# Mutating a minibinder against a DUF503 domain-containing protein

The target was a DUF503 domain-containing protein from an Omnitrophica bacterium.

Target sequence: MWIGYLEIDLHVPDSGSLKSKRAVLKSIKDRVRSRYNVTVAEFGGEDKWQGSSLALVTVSSDKRMVNSMLDKIVDWFNGLKDVYVLDYRIDFLNE

Starting minibinder sequence: NKIDPKKLAEETMKRFVKIAGKAAEYIAKKRGYPLDAAFALGLLILKKMVIVSIQEFEKAIGDKKDFEEVKKEILKLYKKAAKEVKKELKKAMQ

Predicted complex (target, then binder):
Amino acid sequence: MWIGYLEIDLHVPDSGSLKSKRAVLKSIKDRVRSRYNVTVAEFGGEDKWQGSSLALVTVSSDKRMVNSMLDKIVDWFNGLKDVYVLDYRIDFLNE
Amino acid sequence: NKIDPKKLAEETMKRFVKIAGKAAEYIAKKRGYPLDAAFALGLLILKKMVIVSIQEFEKAIGDKKDFEEVKKEILKLYKKAAKEVKKELKKAMQ
């Protein structure tokens, strides 16, 4: 069993309200869940930096599927027009 | 020849608690995460493992009644398993 972990830091351009930022992040979470077989959560507490990070997990018996899916997800995030990708980190574990 | 759904679910979840805890500990220590973030990560990993395991049991278990009982037992154990992952992480990261 291969566990793929992606952590991605996003900058949501200031649209004038915190409510608008939360709506953008919720939309992104819903869209990535609908396109890819992942679980996703906002990472961190109430401060703005922690609230702009997403943690994504995928699990498969096939390491190539995990690798391919995480690469596609990163490309998908880089193609978004409503946020900027600041950084990302990937980990693989075999258990 | 006969599946014991309760036993299969219990053995599966016991294994998943250990794997999710180890994976979360590894990532959290590598990245310097505080304990509360490690908890959230462990629960996220456990959730995905449970979802995938139900999908794989559906394919592997031919008898629909046996599959539904295994699924029911797994979901029943999930809340307790989430608490056990946190317990494992608390010990490992102290």
């Amino acid at each position: 069993m291969w566990i793929g972990y992606l952590e991605i830091d996003l900058h949501v351009p200031d649209s004038g309200s915190l409510k608008s930022k939360r709506a953008v992040l919720k939309s992104i979470k819903d869209r990535v869940r609908s396109r890819y077989n992942v679980t996703v959560a906002e990472f961190g507490g109430e401060d703005k930096w922690q609230g702009s990070s997403l943690a994504l997990v995928t699990v498969s018996s096939d390491k190539r599927m995990v690798n391919s899916m995480l690469d596609k997800i990163v490309d998908w995030f880089n193609g978004l027009k409503d946020v900027y990708v600041l950084d990302y980190r990937i980990d693989f574990l075999n258990e | 020849n006969k599946i014991d759904p309760k036993k299969l679910a219990e053995e599966t979840m016991k294994r998943f608690v250990k794997i999710a805890g180890k994976a979360a500990e590894y990532i959290a220590k590598k990245r310097g995460y505080p304990l509360d973030a490690a908890f959230a990560l462990g629960l996220l990993i456990l959730k995905k493992m449970v979802i995938v395991s139900i999908q794989e049991f559906e394919k592997a278990i031919g008898d629909k009644k046996d599959f539904e009982e295994v699924k029911k037992e797994i979901l029943k154990l999930y809340k307790k398993a989430a608490k056990e992952v946190k317990k494992e992480l608390k010990k490992a990261m102290q």

All structures and binding outcomes described here were predicted by a model, and none was measured in an experiment.

## I19Y

The first candidate, I19Y, was expected to reduce affinity relative to the starting design. Ile19, in the binder's first helix, had rested against Glu95, the target's last residue. With tyrosine there, the model could not place the binder with confidence, so there were no new contacts to compare. A rigid aromatic ring may have been hard to accommodate. The starting sequence remained the working design.

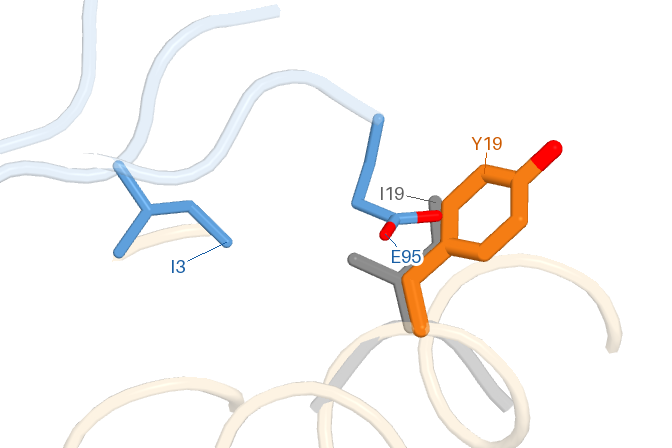
I19Y overlaid on the earlier design's pose near target Ile3 and Glu95, with the old side chain in gray, the new one in orange and target residues in blue. Dashes in these pictures mark polar contacts in a single prediction; the discussion ignores those that don't recur across predictions.

## L44Y + V52M

Lower affinity was expected for L44Y + V52M, a pair of mutations in the second helix. Binder Leu44 had lain across the target's strands, touching Thr39, Val40, Ala41, Ala55 and Val57, while its backbone hydrogen-bonded to Thr39. Binder Val52 had touched target Val59. The candidate gave no reliable binding mode and was dropped. Tyrosine might have crowded the patch that leucine filled, but the two mutations could not be judged separately.

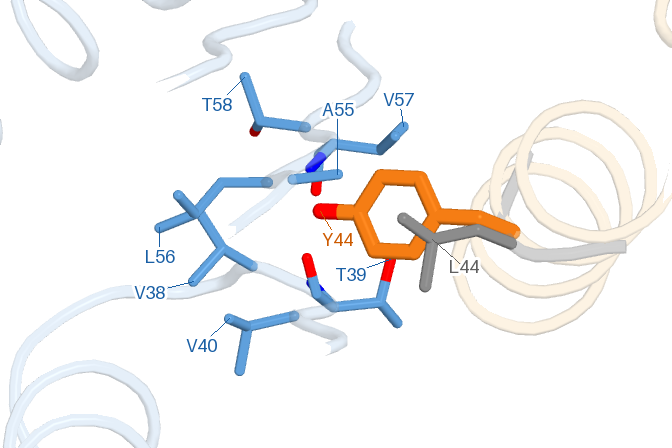
L44Y overlaid on the earlier design's pose, with target Val38 to Val40 and Ala55 to Thr58.

## M49L

M49L was expected to enhance affinity. In the second helix, binder Met49 had contacted only target Met1, whereas leucine reached both Met1 and Val59. A compact, branched hydrocarbon plausibly fitted well between these nonpolar side chains.

Elsewhere, binder Leu41 gained contact with target Phe43, and binder Gln55 formed a hydrogen bond to target Asn37. In exchange, the binder's Phe16 left Met1, its Val52 left Val59 and its Tyr33 lost a hydrogen bond to Tyr5. This candidate became the working design.

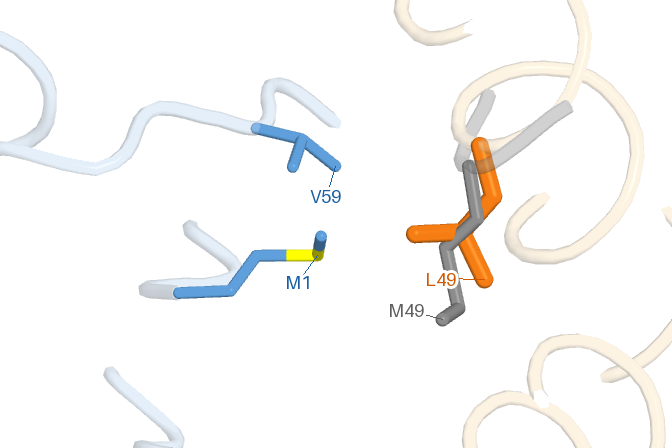
M49L beside target Met1 and Val59.

## R15M + V52W

Together, R15M + V52W were expected to reduce affinity sharply. Both sites were peripheral: Arg15, in the binder's first helix, had only grazed target Met1 and Glu95, and binder Val52 now just brushed Val59. No dependable complex emerged, and the pair was discarded. Losing a positive charge near Glu95 or introducing a bulky indole could each have contributed, although the faint original contacts did little to explain so large an effect.

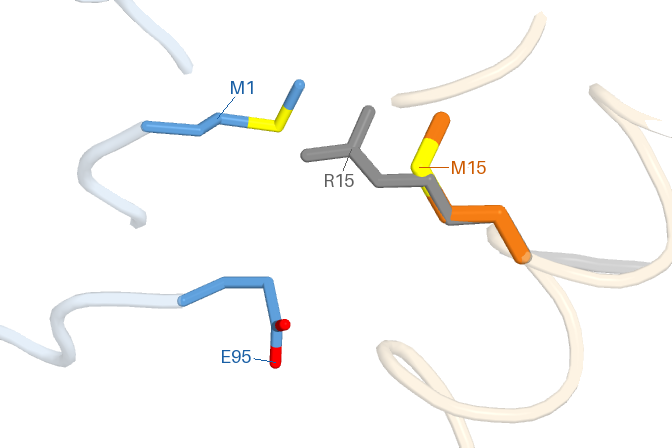
R15M overlaid on the earlier design's pose, near target Met1 and Glu95.

## L44M

The next candidate carried L44M and was expected to reduce affinity. Methionine touched the same target residues as leucine had (Thr39, Val40, Ala41, Ala55 and Val57), but the backbone hydrogen bond to Thr39 disappeared. Binder Arg31, Ala37 and Lys47 also lost their packing against target Tyr5, Phe43 and Thr39, respectively, although binder Tyr33 regained its hydrogen bond to Tyr5.

Hydrophobicity alone was apparently not enough here, and leucine's branched shape may have seated the helix better. Leu44 stayed.

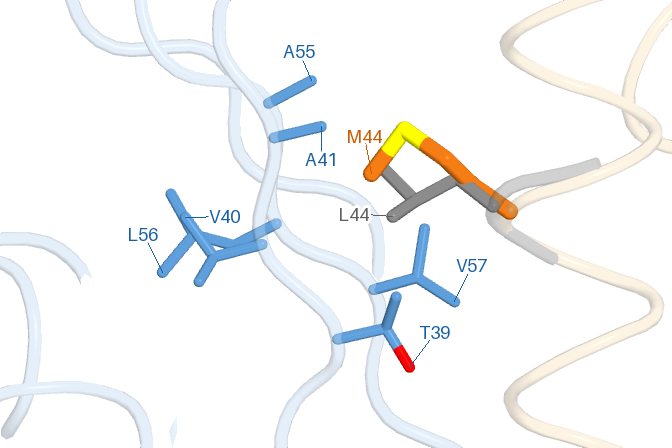
L44M against target Thr39 to Ala41 and Ala55 to Val57.

## K65E

A drop in affinity was expected from K65E. The position lay in the binder's third helix, and neither lysine nor glutamate made a persistent contact with the target. The binder nevertheless adopted a different modelled pose. The charge reversal may have acted indirectly, but local contacts offered no explanation. The working design was unchanged.

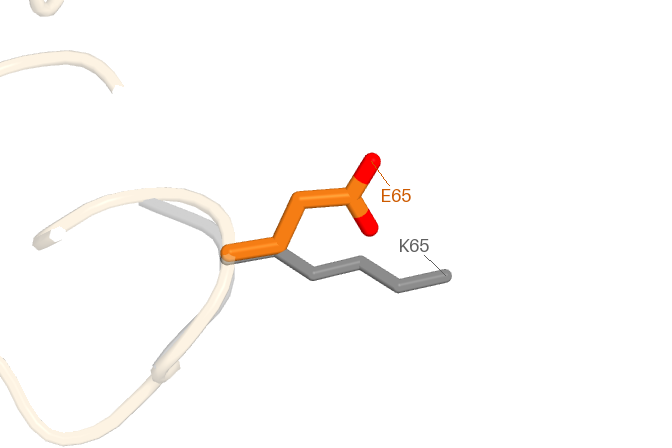
K65E with the old binder overlaid on the new pose, and no target residue near enough to be drawn.

## I19W + I45L

With I19W + I45L, affinity was expected to fall steeply. Binder Ile19 had contacted target Glu95, and Ile45, in the second helix, had packed against target Val57. The model found no trustworthy placement for this candidate, which was rejected. The result echoed I19Y and was consistent with position 19 disfavoring aromatic rings, but the altered branching at position 45 could also have mattered.

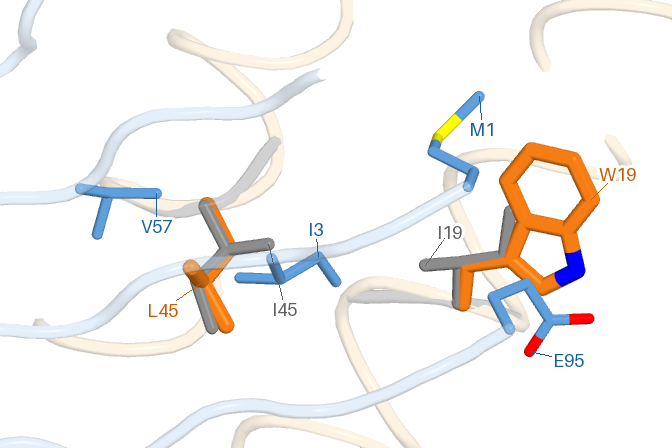
I19W + I45L overlaid on the earlier design's pose, with target Met1, Ile3, Val57 and Glu95.

## A37S

A37S was expected to enhance affinity. Binder Ala37, in the second helix, had sat against Phe43 in a target loop, and serine did the same, adding a hydroxyl with little extra bulk. No new hydrogen bond to the target appeared. Binder Leu44 even lost contact with target Ala41, and binder Gln55 lost its hydrogen bond to target Asn37. The contacts therefore did not account for the gain, but Ser37 was carried forward.

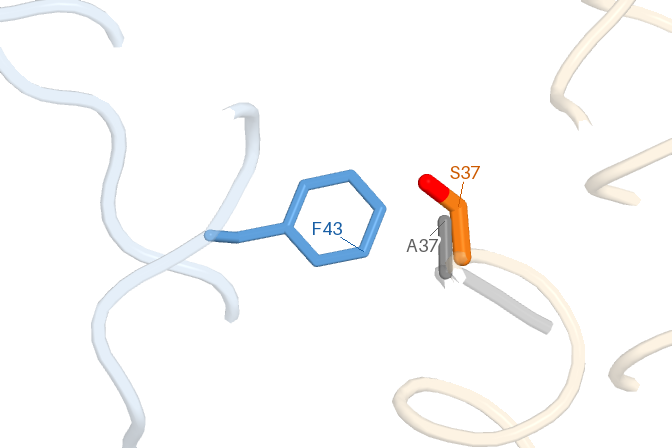
A37S next to target Phe43.

## I19M

For I19M, the expectation was enhanced affinity. Where isoleucine had touched only target Glu95, methionine also reached Met1 and Ile3. Its slender, flexible chain could probably extend to this nonpolar patch in a way that neither the shorter isoleucine nor a stiff aromatic ring could.

Along the same helix, binder Arg15 packed against target Glu95 and formed a salt bridge with it, and binder Ala23 met target Leu93. Contacts from binder Ala40 to target Phe43 and from binder Leu49 to target Met1 were lost. Met19 joined the working design.

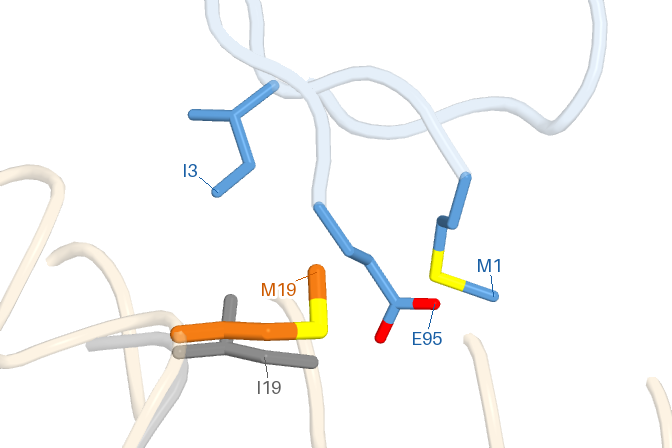
I19M with target Met1, Ile3 and Glu95.

## K48Q + E73Y

The combination K48Q + E73Y was expected to enhance affinity. Binder Lys48, in the second helix, had hydrogen-bonded to the side chain and backbone of target Asn37 while packing against that residue, Val38, Thr39, Val57, Thr58 and Val59. Glutamine kept all of this except the packing on Asn37, and added hydrogen bonds to the side chain and backbone of Thr39. Binder Leu44 lost a contact with target Ala41, one that came and went between models.

An amide can both donate and accept hydrogen bonds, and it avoids placing a charge among valines, which may have suited this site. Position 73, in the third helix, had no lasting target contact before or after. Gln48 was thus the more obvious explanation, but neither mutation was tested alone. Both were kept.

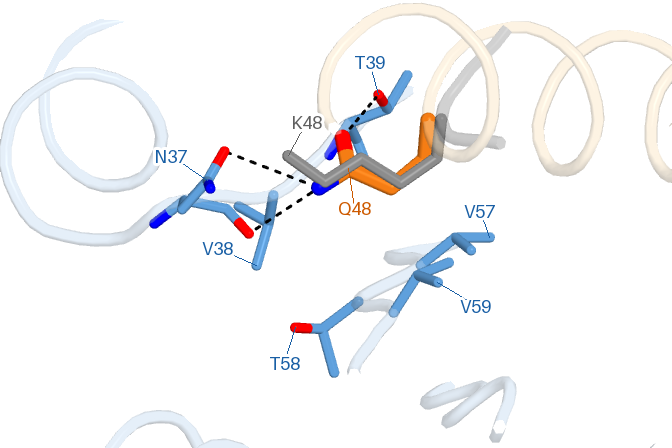
K48Q among target Asn37 to Thr39 and Val57 to Val59.

## L44E

L44E was expected to reduce affinity. In the working design, binder Leu44 packed against target Thr39, Val40, Ala55 and Val57. Glutamate packed against Thr39, Ala41 and Val57, and made hydrogen bonds to Thr39 and the backbone of Val40. Meanwhile, binder Gln48 lost its hydrogen bond to the side chain of target Asn37.

The new polar contacts probably could not repay the cost of stripping water from a carboxylate on a largely nonpolar surface. As with methionine, leucine's close fit seemed hard to replace, and it was retained.

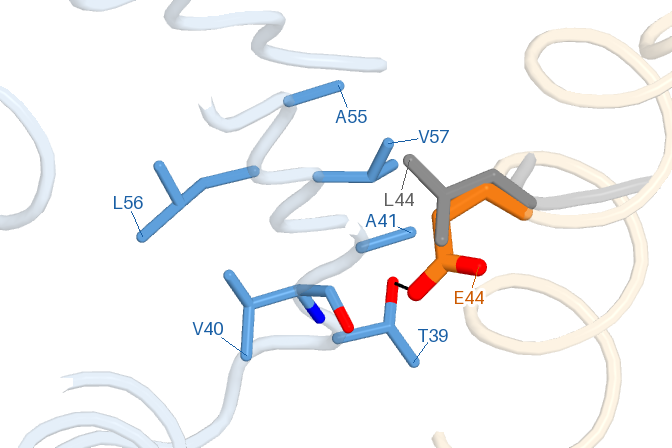
L44E against target Thr39 to Ala41 and Ala55 to Val57.

## R15Q + R31K

Reduced affinity was the expectation for R15Q + R31K, both in the first helix. Binder Arg15 no longer held a steady target contact in the working design, and glutamine made none either. Binder Arg31 had formed salt bridges with target Glu7 and Asp91 and packed against Tyr5 and Arg89, despite sharing the latter's charge. Lysine kept the salt bridges and stayed near Arg89, but lost the packing.

Binder Met19, Ala23 and Ile27 also lost contact with target Ile3, Leu93 and Asp91, respectively, while binder Leu44 regained target Ala41. Arginine's flat guanidinium may have supplied a packing surface that lysine lacked, although R15Q could have shared responsibility. Neither mutation was adopted.

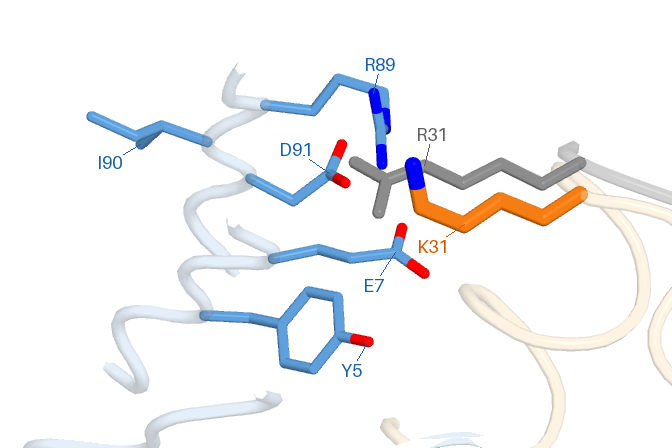
R31K with target Tyr5, Glu7 and Arg89 to Asp91.

## R31Y

R31Y was expected to leave affinity essentially unchanged. Tyrosine gave up arginine's salt bridges and its contact with target Tyr5, but packed against target Arg89 and Asp91 and hydrogen-bonded to Asp91. Binder Ile27 lost its own contact with Asp91. Ring packing, the hydroxyl's bond and relief of the repulsion from Arg89 may have roughly offset the losses. The working design kept Arg31.

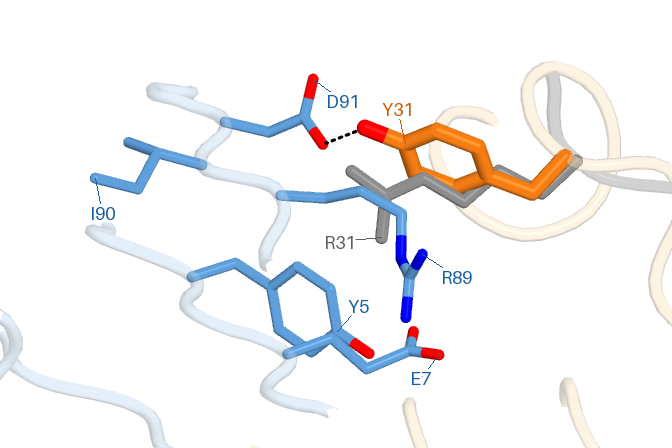
R31Y with target Tyr5, Glu7 and Arg89 to Asp91.

## I27L

Little change in affinity was expected from I27L. In the first helix, leucine touched target Tyr5, Asp91 and Leu93 just as isoleucine had, and only the contact between binder Ala23 and Leu93 disappeared. This site seemed to accept either branching pattern in a hydrocarbon of that size. Ile27 was left in place.

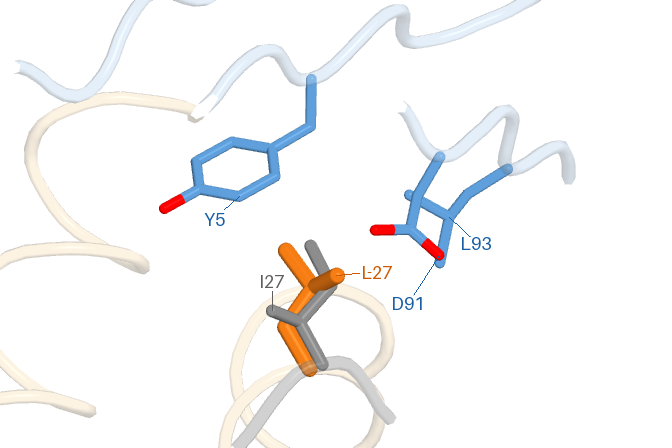
I27L against target Tyr5, Asp91 and Leu93.

## S37F

The S37F candidate was expected to reduce affinity. Binder Ser37 had touched target Phe43, and phenylalanine reached both Phe43 and the target's Trp49. Binder Leu44 also regained target Ala41, but binder Tyr33, in the loop between the first two helices, lost its packing on Phe43. The large ring may have competed with Tyr33 for space that alanine and serine left free. Serine was retained.

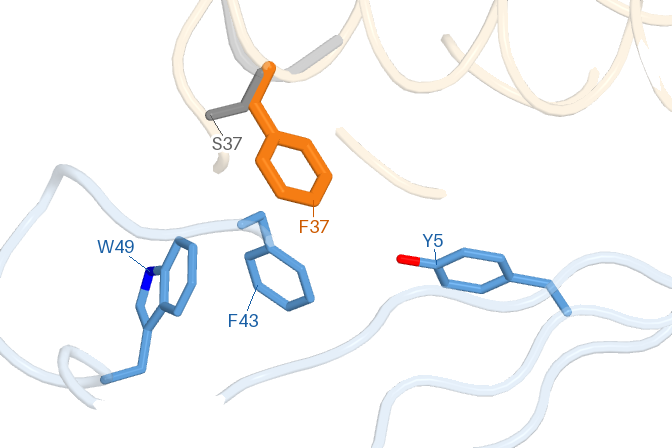
S37F near target Tyr5, Phe43 and Trp49.

## R31F

R31F was expected to reduce affinity. Phenylalanine packed only against target Arg89, giving up arginine's contact with Tyr5 and its salt bridges to Glu7 and Asp91. Binder Ile27 again lost contact with Asp91. Since tyrosine had been tolerated and differs only by a hydroxyl, the comparison suggested that this position needed a polar partner for Asp91 as well as a packing surface. The mutation was not kept.

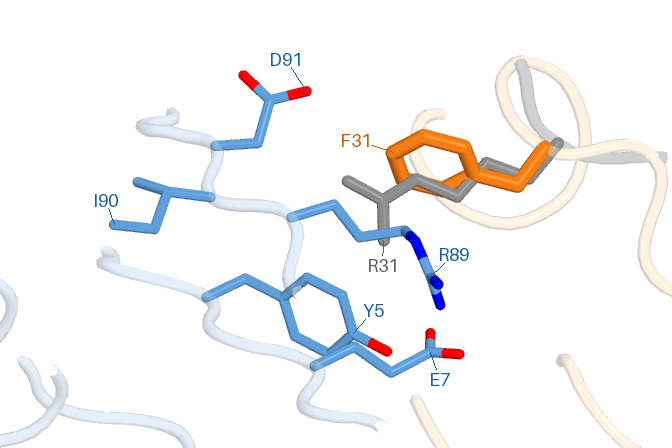
R31F with target Tyr5, Glu7 and Arg89 to Asp91.

## I19M + A37S + K48Q + M49L + E73Y

The best design overall was the one reached with K48Q + E73Y, which also carried M49L, A37S and I19M. Its interface was modelled with confidence, and it was expected to have much higher affinity than the starting design.

Final sequence: NKIDPKKLAEETMKRFVKMAGKAAEYIAKKRGYPLDSAFALGLLILKQLVIVSIQEFEKAIGDKKDFEEVKKYILKLYKKAAKEVKKELKKAMQ

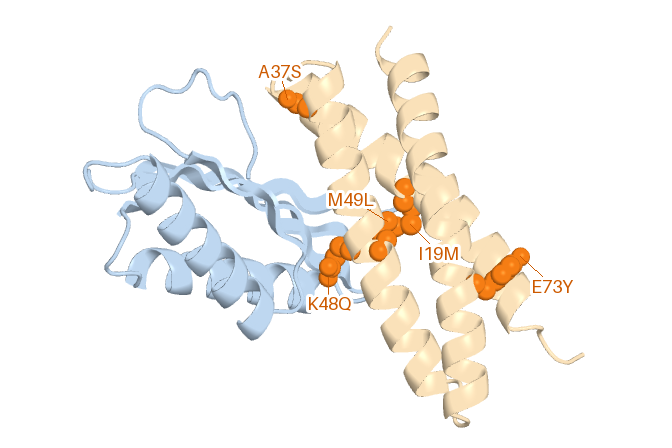
The final complex, with the target in pale blue, the binder in pale orange and the side chains that differ from the start as orange spheres.

## What the predictions favored for this target

The predictions favored two binder helices laying aliphatic side chains across the target's strands. On the second helix, Leu44 covered target Thr39, Val40, Ala55 and Val57 and outperformed every replacement tried. Binder Ile45 met target Ile3 and Val57, and binder Leu49 met Val59. On the first helix, flexible Met19 reached target Met1, Ile3 and Glu95, while either isoleucine or leucine at position 27 served for target Tyr5 and Leu93.

Around this core, the favored polar residues both packed and formed bonds. Binder Gln48, introduced alongside Tyr73, hydrogen-bonded to target Asn37 and Thr39. Position 31 did best with arginine or tyrosine, each combining a flat surface with a polar bond to target Asp91, which binder Lys30 also engaged. Beside target Phe43, a small serine at binder position 37 was preferred, with binder Tyr33 packing on that ring and hydrogen-bonding to target Glu7.

The predictions disfavored aromatic bulk at binder positions 19 and 37, methionine or glutamate at 44, phenylalanine at 31 and, for unclear reasons, glutamate at 65. Larger residues at 52 fared poorly too, but were tried only with other mutations. Additional contacts did not by themselves raise predicted affinity, which seemed to depend on each side chain fitting its site without displacing its neighbors.